# Side-chain replacements in a nanobody modelled against a toxin-antitoxin protein

The target was an alphaproteobacterial protein annotated as the cytotoxic translational repressor of a toxin-antitoxin stability system. Its binding site combined an N-terminal helix bearing the acidic residues D16 and E17, strands including L79 to Y82 and Q87 to N89, and a later helix bearing E94 and L98. All structures and binding outcomes described here were computed rather than measured.

Target sequence: MHTVIETPAYLASAKDENVTEEERNEIVSFLASNPDAGDIMAGTGGARKLRFGGRGKGKSGGYRIITFYADEDIPVFLLDIYRKDTQANLSKAERNELRKILTALPQAWRESVSKQVKKLRSRK

Starting nanobody sequence: DVQLQASGGGSVQAGGSLRLSCVASQNISDFIRLGWYRQVPGSQRERVALISAFLTQYAGSVEGRFTISRDNAKNSIYLQMNNLKPEDSAVYYCRALGDDYYWGQGTQVTVSS

Structure prediction before any mutation:
Amino acid sequence: MHTVIETPAYLASAKDENVTEEERNEIVSFLASNPDAGDIMAGTGGARKLRFGGRGKGKSGGYRIITFYADEDIPVFLLDIYRKDTQANLSKAERNELRKILTALPQAWRESVSKQVKKLRSRK
Amino acid sequence: DVQLQASGGGSVQAGGSLRLSCVASQNISDFIRLGWYRQVPGSQRERVALISAFLTQYAGSVEGRFTISRDNAKNSIYLQMNNLKPEDSAVYYCRALGDDYYWGQGTQVTVSS
Repeated sequence: MHTVIETPAYLASAKDENVTEEERNEIVSFLASNPDAGDIMAGTGGARKLRFGGRGKGKSGGYRIITFYADEDIPVFLLDIYRKDTQANLSKAERNELRKILTALPQAWRESVSKQVKKLRSRK
Repeated sequence: DVQLQASGGGSVQAGGSLRLSCVASQNISDFIRLGWYRQVPGSQRERVALISAFLTQYAGSVEGRFTISRDNAKNSIYLQMNNLKPEDSAVYYCRALGDDYYWGQGTQVTVSS
């Protein structure tokens, strides 16, 4: 089981796309058990595109979810979500920007955790 | 108290082009989602184009003809509309999503045969 982080951008998109709370919970539960699900998006530094259709729903009623999972000590990050019937693409510029962010994310996360552990050890 | 100012509408012959602009009163980098919507009288607003955090999206009816873009230095988003058709005639609204939804005033686009 992995930690799954719903980023602010993902939550905004989920709300704007009318993704229900139940559907959000299903997506989180699935990715907590299947953190490397989906296909690598070339040139993005490791973002993945996951096709997610609710059980009993057809493929036309499902979603595409953009995720990032770099390593076993890093949470799965939910970056974006859109309905599968929309035309959604990453330009070369968007791929380059995402690559910069995702390349730096694992180190930034590990540093943040290390600082919080040191603060807890230094109390009292 | 975000203000969005849309411009660039007008009348054009079918097959022509127009470029819509929308200028924000604050840095557009503060917004998670930026888009263009359109409305024909008697209908609900429909999404035309959207920039989310990492993706651009288009309505199927405009794919390949319209391009949304942003310029953070100018606090602006744009909609380049090529090969315009009479069914593209509508009032076009820009929208920004941050803490809340913010709408620009409409700009009229009229495409005649």

Residues are numbered sequentially along each chain, without an antibody numbering scheme. In the starting model, binder R33, R47 and R95 formed salt bridges with the target's acidic helix, while CDR2 lay along its strands. Each design was made from, and compared with, the best design so far, termed the reference.

## 1. S52Y+F54L+Y101F

S52Y+F54L+Y101F strongly disfavored predicted binding. In the reference, CDR2 residue S52 hydrogen-bonded to target D80, F54 rested against target L79 and L98, and CDR3 residue Y101 hydrogen-bonded to target D16. The variant could not be reliably placed on the target. A bulky tyrosine may have crowded the space occupied by serine, but no replacement was isolated.

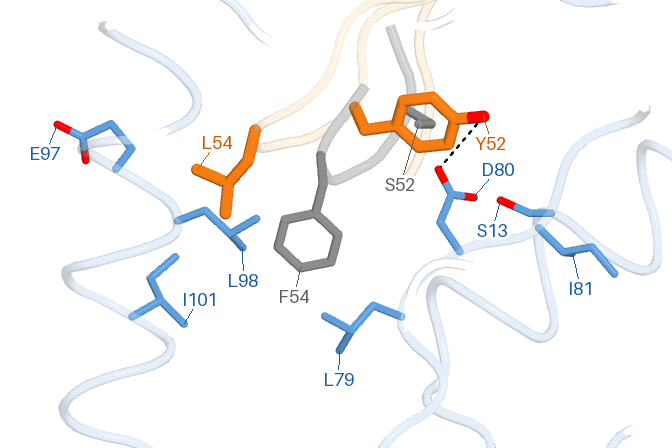
S52Y and F54L near target L79, D80 and L98, with old side chains gray, new ones orange and target residues blue. The close-ups each come from a single predicted structure, whose polar contacts are dashed; the text follows the consensus of the predictions, so the two can differ.

## 2. T56S+Y101L

Variant T56S+Y101L showed a gain in predicted affinity and became the reference. In CDR2, S56 retained the threonine's main-chain hydrogen bond with target N89 and added bonds to target E94 through both backbone and side chain. Binder L55 also reached target I66. L101 made no lasting contact, so the tyrosine's bond to target D16 appeared dispensable, although the gain could not be assigned to either replacement.

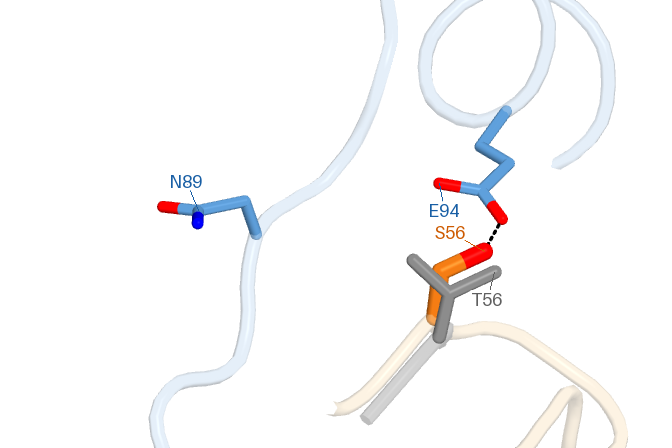
T56S beside target N89 and E94.

## 3. S52A+L97V

The S52A+L97V variant probably bound the target less well. Without a hydroxyl, A52 only grazed target D80, and the shorter V97 in CDR3 lost the leucine's contact with target D16. Binder R33 also lost its salt bridge to target E17, and L55 its contacts with target I66 and D80. Trimming these side chains may have loosened the surrounding interface.

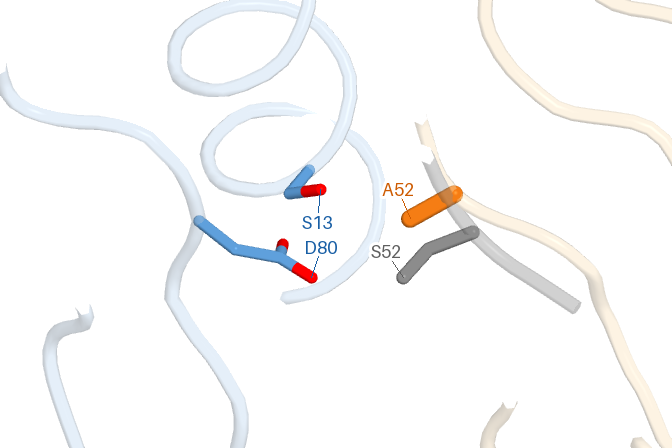
S52A beside target S13 and D80.

## 4. S29N+F54V

S29N+F54V had a neutral influence on predicted binding and was not retained. Neither serine nor asparagine at CDR1 position 29 engaged the target consistently. V54 kept the phenylalanine's contact with target L98 but exchanged target L79 for I66 and D80, while binder L55 traded target D80 for A88. The hydrophobic patch seemed to accommodate a smaller nonpolar group.

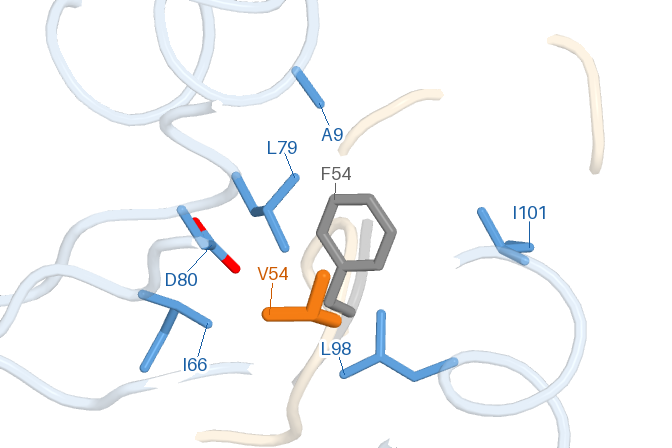
F54V among target I66, L79, D80 and L98.

## 5. F54V

Variant F54V showed essentially no change in predicted affinity, and the reference stood. The contacts rearranged as in design 4, with an added hydrogen bond from the V54 backbone to target D80. Tested alone, this replacement suggested that position 54 did not require an aromatic ring.

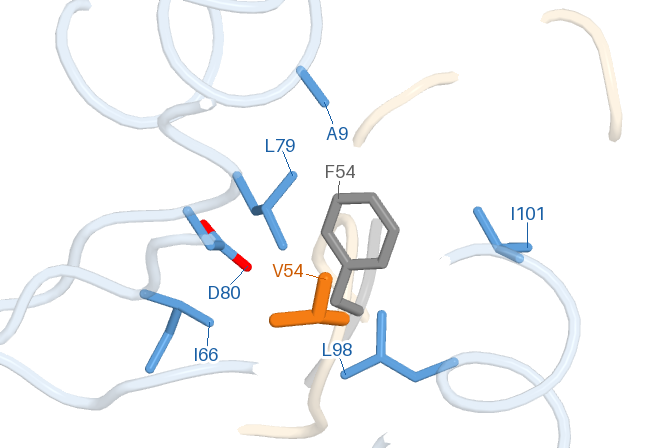
F54V with target I66, L79, D80 and L98.

## 6. R95A

The R95A variant probably bound far worse. R95, in CDR3, had formed a salt bridge with target D16, and with alanine no dependable binding mode emerged. This single replacement pointed to R95 as an anchor, presumably because its long, positively charged side chain complemented the acidic helix.

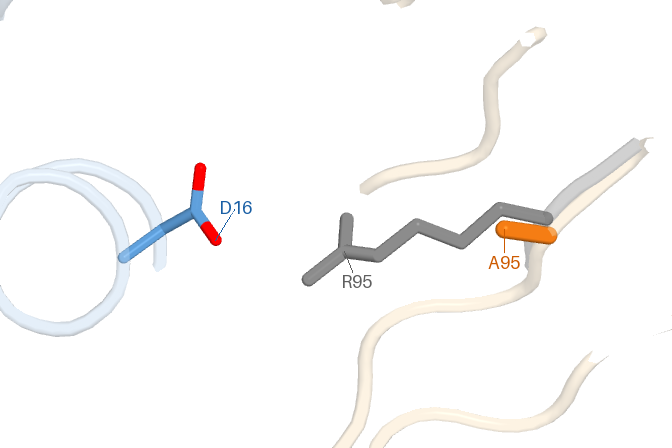
R95A opposite target D16.

## 7. S56G

S56G in CDR2 disfavored predicted binding. Glycine preserved the main-chain bond with target N89 but lost the serine's bonds to target E94. Those losses did not necessarily explain the result, because glycine also makes a backbone more flexible and may have raised the cost of ordering this segment against the target strand.

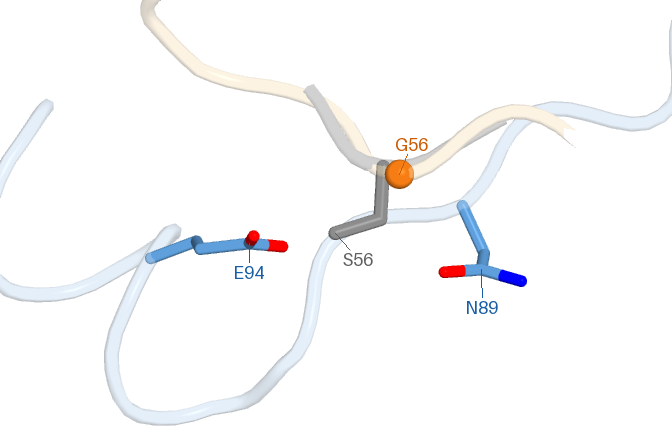
S56G beside target N89 and E94.

## 8. F54Y+L97D

Variant F54Y+L97D showed a loss in predicted affinity. The binder shifted, and Y54 left target L98 to touch T7 and I101 as well as L79. D97 lost the leucine's contact with target D16, plausibly through charge repulsion. Binder I32 moved from target A12 to P8, and R33 lost its close packing with target S13 and D16. New hydrogen bonds from binder Q57 to target S13 and D80 evidently did not compensate.

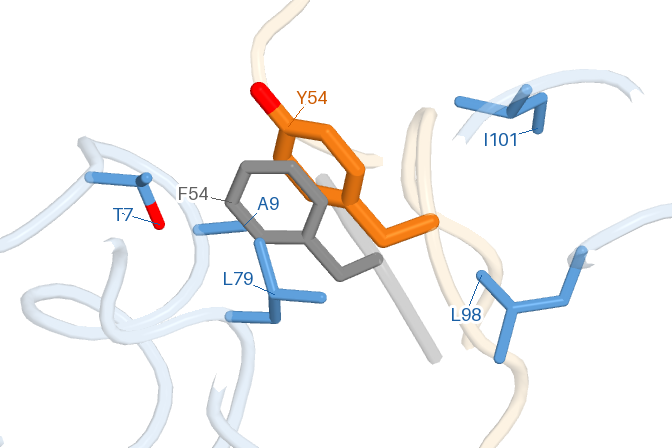
F54Y near target T7, L79, L98 and I101, with the reference binder superimposed on the new pose.

## 9. L55P

The L55P variant probably bound much more weakly. L55 had nestled among target I66, D80, Y82 and L90, whereas the proline variant yielded no reliable complex. Proline lacks an amide hydrogen and restricts backbone geometry, so it may have distorted CDR2 just where the neighboring residue paired with target N89.

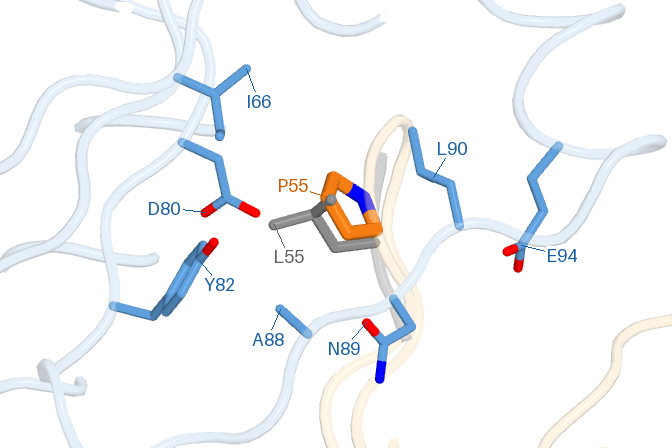
L55P among target I66, D80, Y82 and L90.

## 10. R33Y+S56E

R33Y+S56E strongly disfavored predicted binding. In CDR1, R33 had hydrogen-bonded to target S13 and formed salt bridges with target D16 and E17, while S56 had bonded to target N89 and E94. The variant's position on the target was left uncertain. Tyrosine removed a complementary charge and glutamate introduced a potentially repulsive one, but their effects could not be separated.

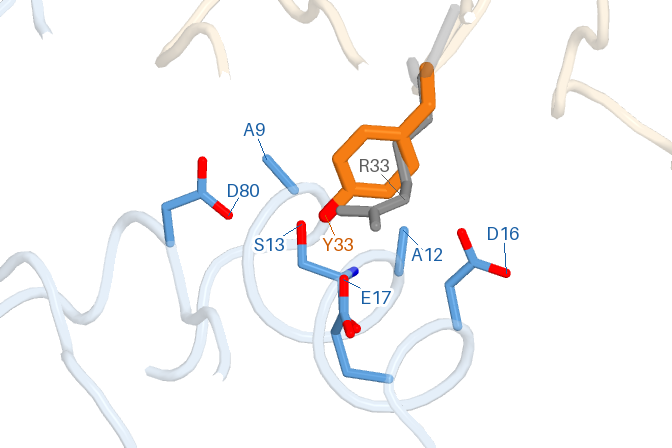
R33Y near target S13, D16 and E17, with the variant superimposed on the reference pose.

## 11. R33E+R95Y

Variant R33E+R95Y showed a large loss in predicted affinity. Both arginines had formed salt bridges with target D16, and R33 also with E17. No trustworthy pose remained. Placing a carboxylate against this acidic surface was probably unfavorable, although design 6 suggested that losing R95 could have been sufficient.

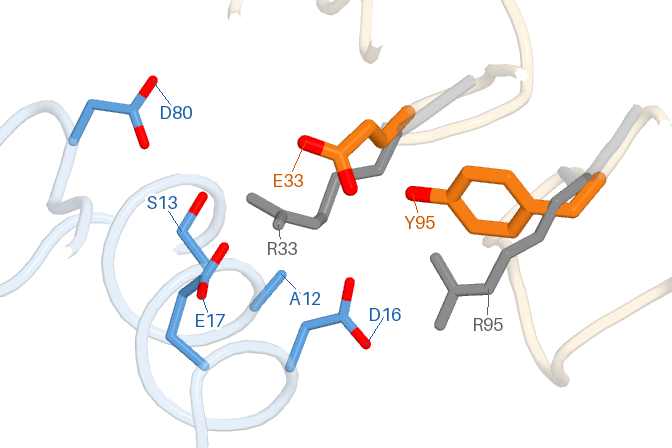
R33E and R95Y near target D16 and E17, with the variant superimposed on the reference pose.

## 12. L55N+Y58H

The L55N+Y58H variant probably bound about as well as the reference, which was kept. N55 retained only target Y82 among the leucine's partners. H58 lost the tyrosine's main-chain bond with target Q87 and merely brushed target D85 to Q87, and binder S56 lost its side-chain bond to target E94. Possibly offsetting this, binder R33 gained contact with target E17, a salt bridge to D80 and a hydrogen bond to the I81 backbone. The tolerance of asparagine supported a backbone explanation for L55P.

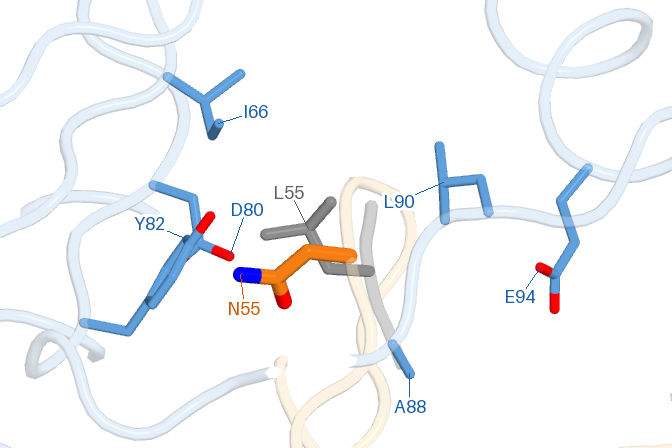
L55N among target I66, D80, Y82 and L90.

## 13. S56D

S56D had a neutral influence on predicted binding and was not carried forward. Aspartate kept the main-chain bond with target N89 but replaced the bonds to target E94 with a close approach of like charges. Binder L55 also lost contact with target D80. The contacts did not explain this tolerance, which suggested that the E94 bonds mattered little and that glycine's flexibility better accounted for design 7.

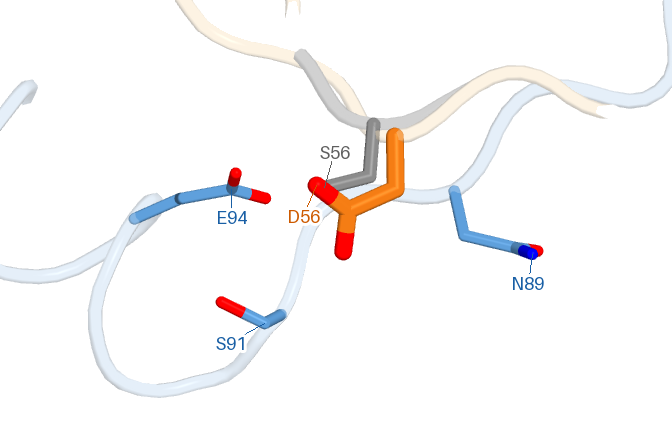
S56D near target N89, S91 and E94.

## 14. I32Y

Variant I32Y showed a gain in predicted affinity and became the reference. In CDR1, isoleucine had touched only target A12, whereas tyrosine covered target P8, A9 and A12. These small nonpolar residues probably left a shallow helical surface well suited to a flat ring. Binder R33 also gained packing with target E17, while L55 lost contact with target D80.

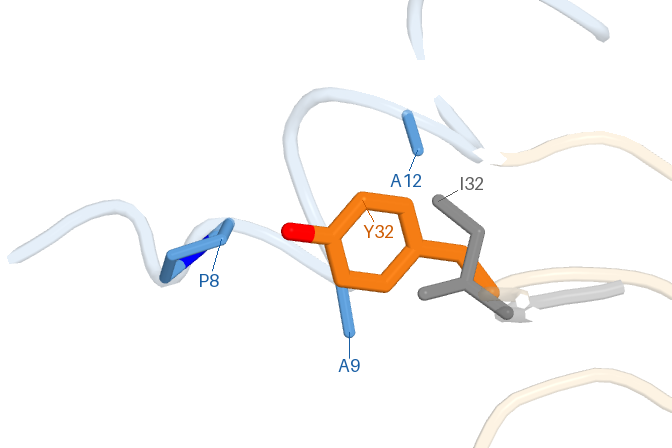
I32Y against target P8, A9 and A12.

## 15. R33K+Y58R

The R33K+Y58R variant probably bound far worse. K33 kept the salt bridge to target D16 but lost the arginine's interactions with target S13 and E17. R58 preserved the main-chain bond with target Q87. Binder R47 and L97 both lost their contacts with target D16, although L55 regained target D80. Lysine's compact amino group may have been unable to span the partners of a guanidinium group, but Y58R could also have contributed.

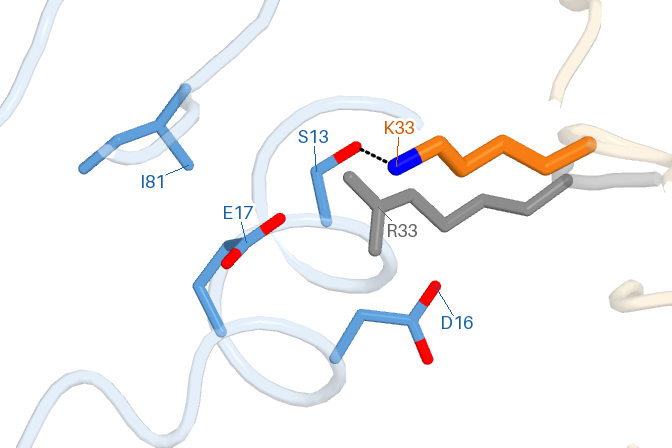
R33K near target S13, D16 and E17.

## 16. Y32V+S52D

Y32V+S52D strongly disfavored predicted binding. V32 reached only target A12, giving up P8 and A9. D52 replaced the serine's hydrogen bond to target D80 with a nearby like charge, and binder R33 lost its bond to target S13. Reduced coverage of the helix and electrostatic repulsion were both plausible causes.

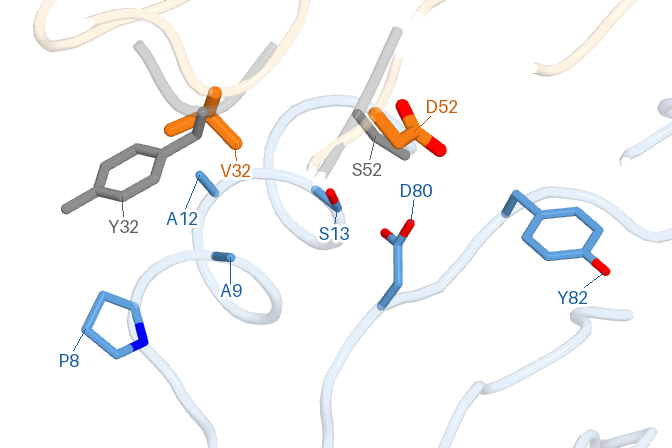
Y32V and S52D near target P8, A9, A12 and D80.

## 17. Y32F+A53S+Q57L

Variant Y32F+A53S+Q57L showed a gain in predicted affinity and became the reference. F32 covered the same target residues as tyrosine, suggesting that the hydroxyl was unnecessary. In CDR2, S53 remained peripheral, like alanine, while L57 extended the glutamine's contact with target T86 to Y82 and A88, plausibly burying more nonpolar surface. Binder R33 gained a salt bridge to target D80 and a bond to the I81 backbone, S52 added a bond to target S13, and F54 lost target L79. No replacement could be credited individually.

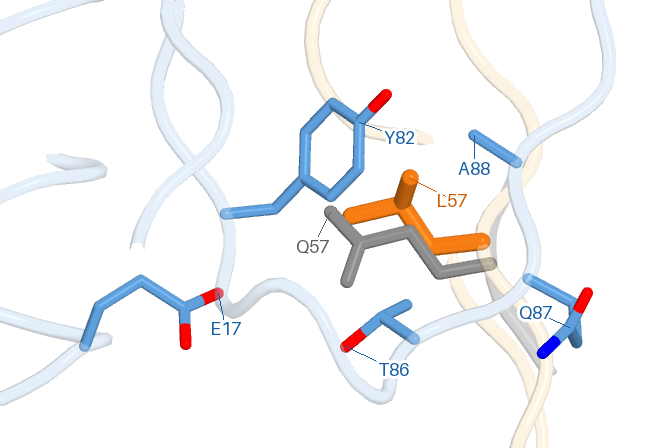
Q57L against target Y82, T86 and A88.

## 18. S53G+D99G

The S53G+D99G variant probably bound about equally well and did not displace the reference. S53 had only skimmed target A9, L79 and D80, and G53 skimmed D80 alone. Neither aspartate nor glycine at CDR3 position 99 made a persistent contact, consistent with both positions contributing little.

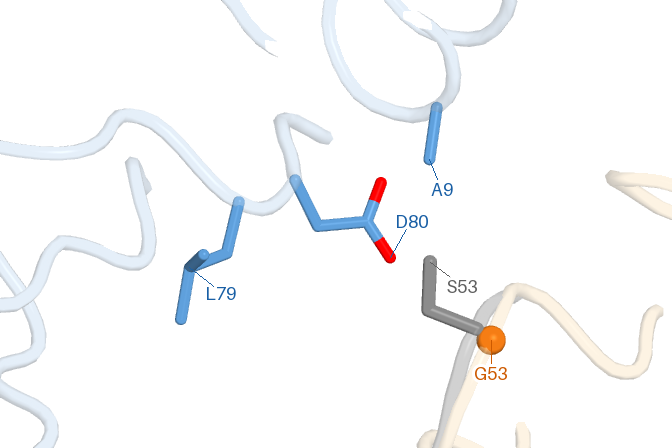
S53G near target A9, L79 and D80.

## Final design and preferences of the target

Design 17, which carried I32F+A53S+T56S+Q57L+Y101L relative to the starting nanobody, was the best overall. Its predicted binding was far better than at the start, and its interface was modelled with confidence.

Final nanobody sequence: DVQLQASGGGSVQAGGSLRLSCVASQNISDFFRLGWYRQVPGSQRERVALISSFLSLYAGSVEGRFTISRDNAKNSIYLQMNNLKPEDSAVYYCRALGDDLYWGQGTQVTVSS

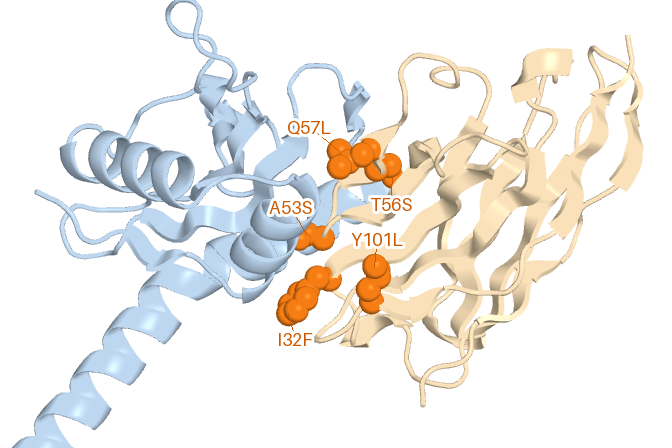
The final complex, with the target pale blue, the binder pale orange and side chains differing from the start shown as orange spheres.

The predictions favored arginines facing the target's acidic helix. Binder R95 paired with target D16, framework R47 with D16 and E17, and R33 linked both to target S13, D80 and I81. Only R95 was tested alone, but every design replacing R33 also fared much worse. Beside these charges, an aromatic ring at binder position 32 suited target P8, A9 and A12, and L97 supplied further contact with the helix.

In CDR2, the predictions favored a small hydroxyl at position 52 for target S13 and D80, a nonpolar residue at 54 near target L98, and leucine at 57 against target Y82, T86 and A88, although the choices at 52 and 57 rested on combined replacements. Binder S56 and Y58 made main-chain bonds with target N89 and Q87, and the side chains at positions 55 and 56 allowed some latitude. The clearest changes to avoid were removal of R95, proline at 55 and glycine at 56. Designs with bulk at 52, or with acidic residues at 33, 52 or 97 near the target's own carboxylates, were also predicted to bind less well.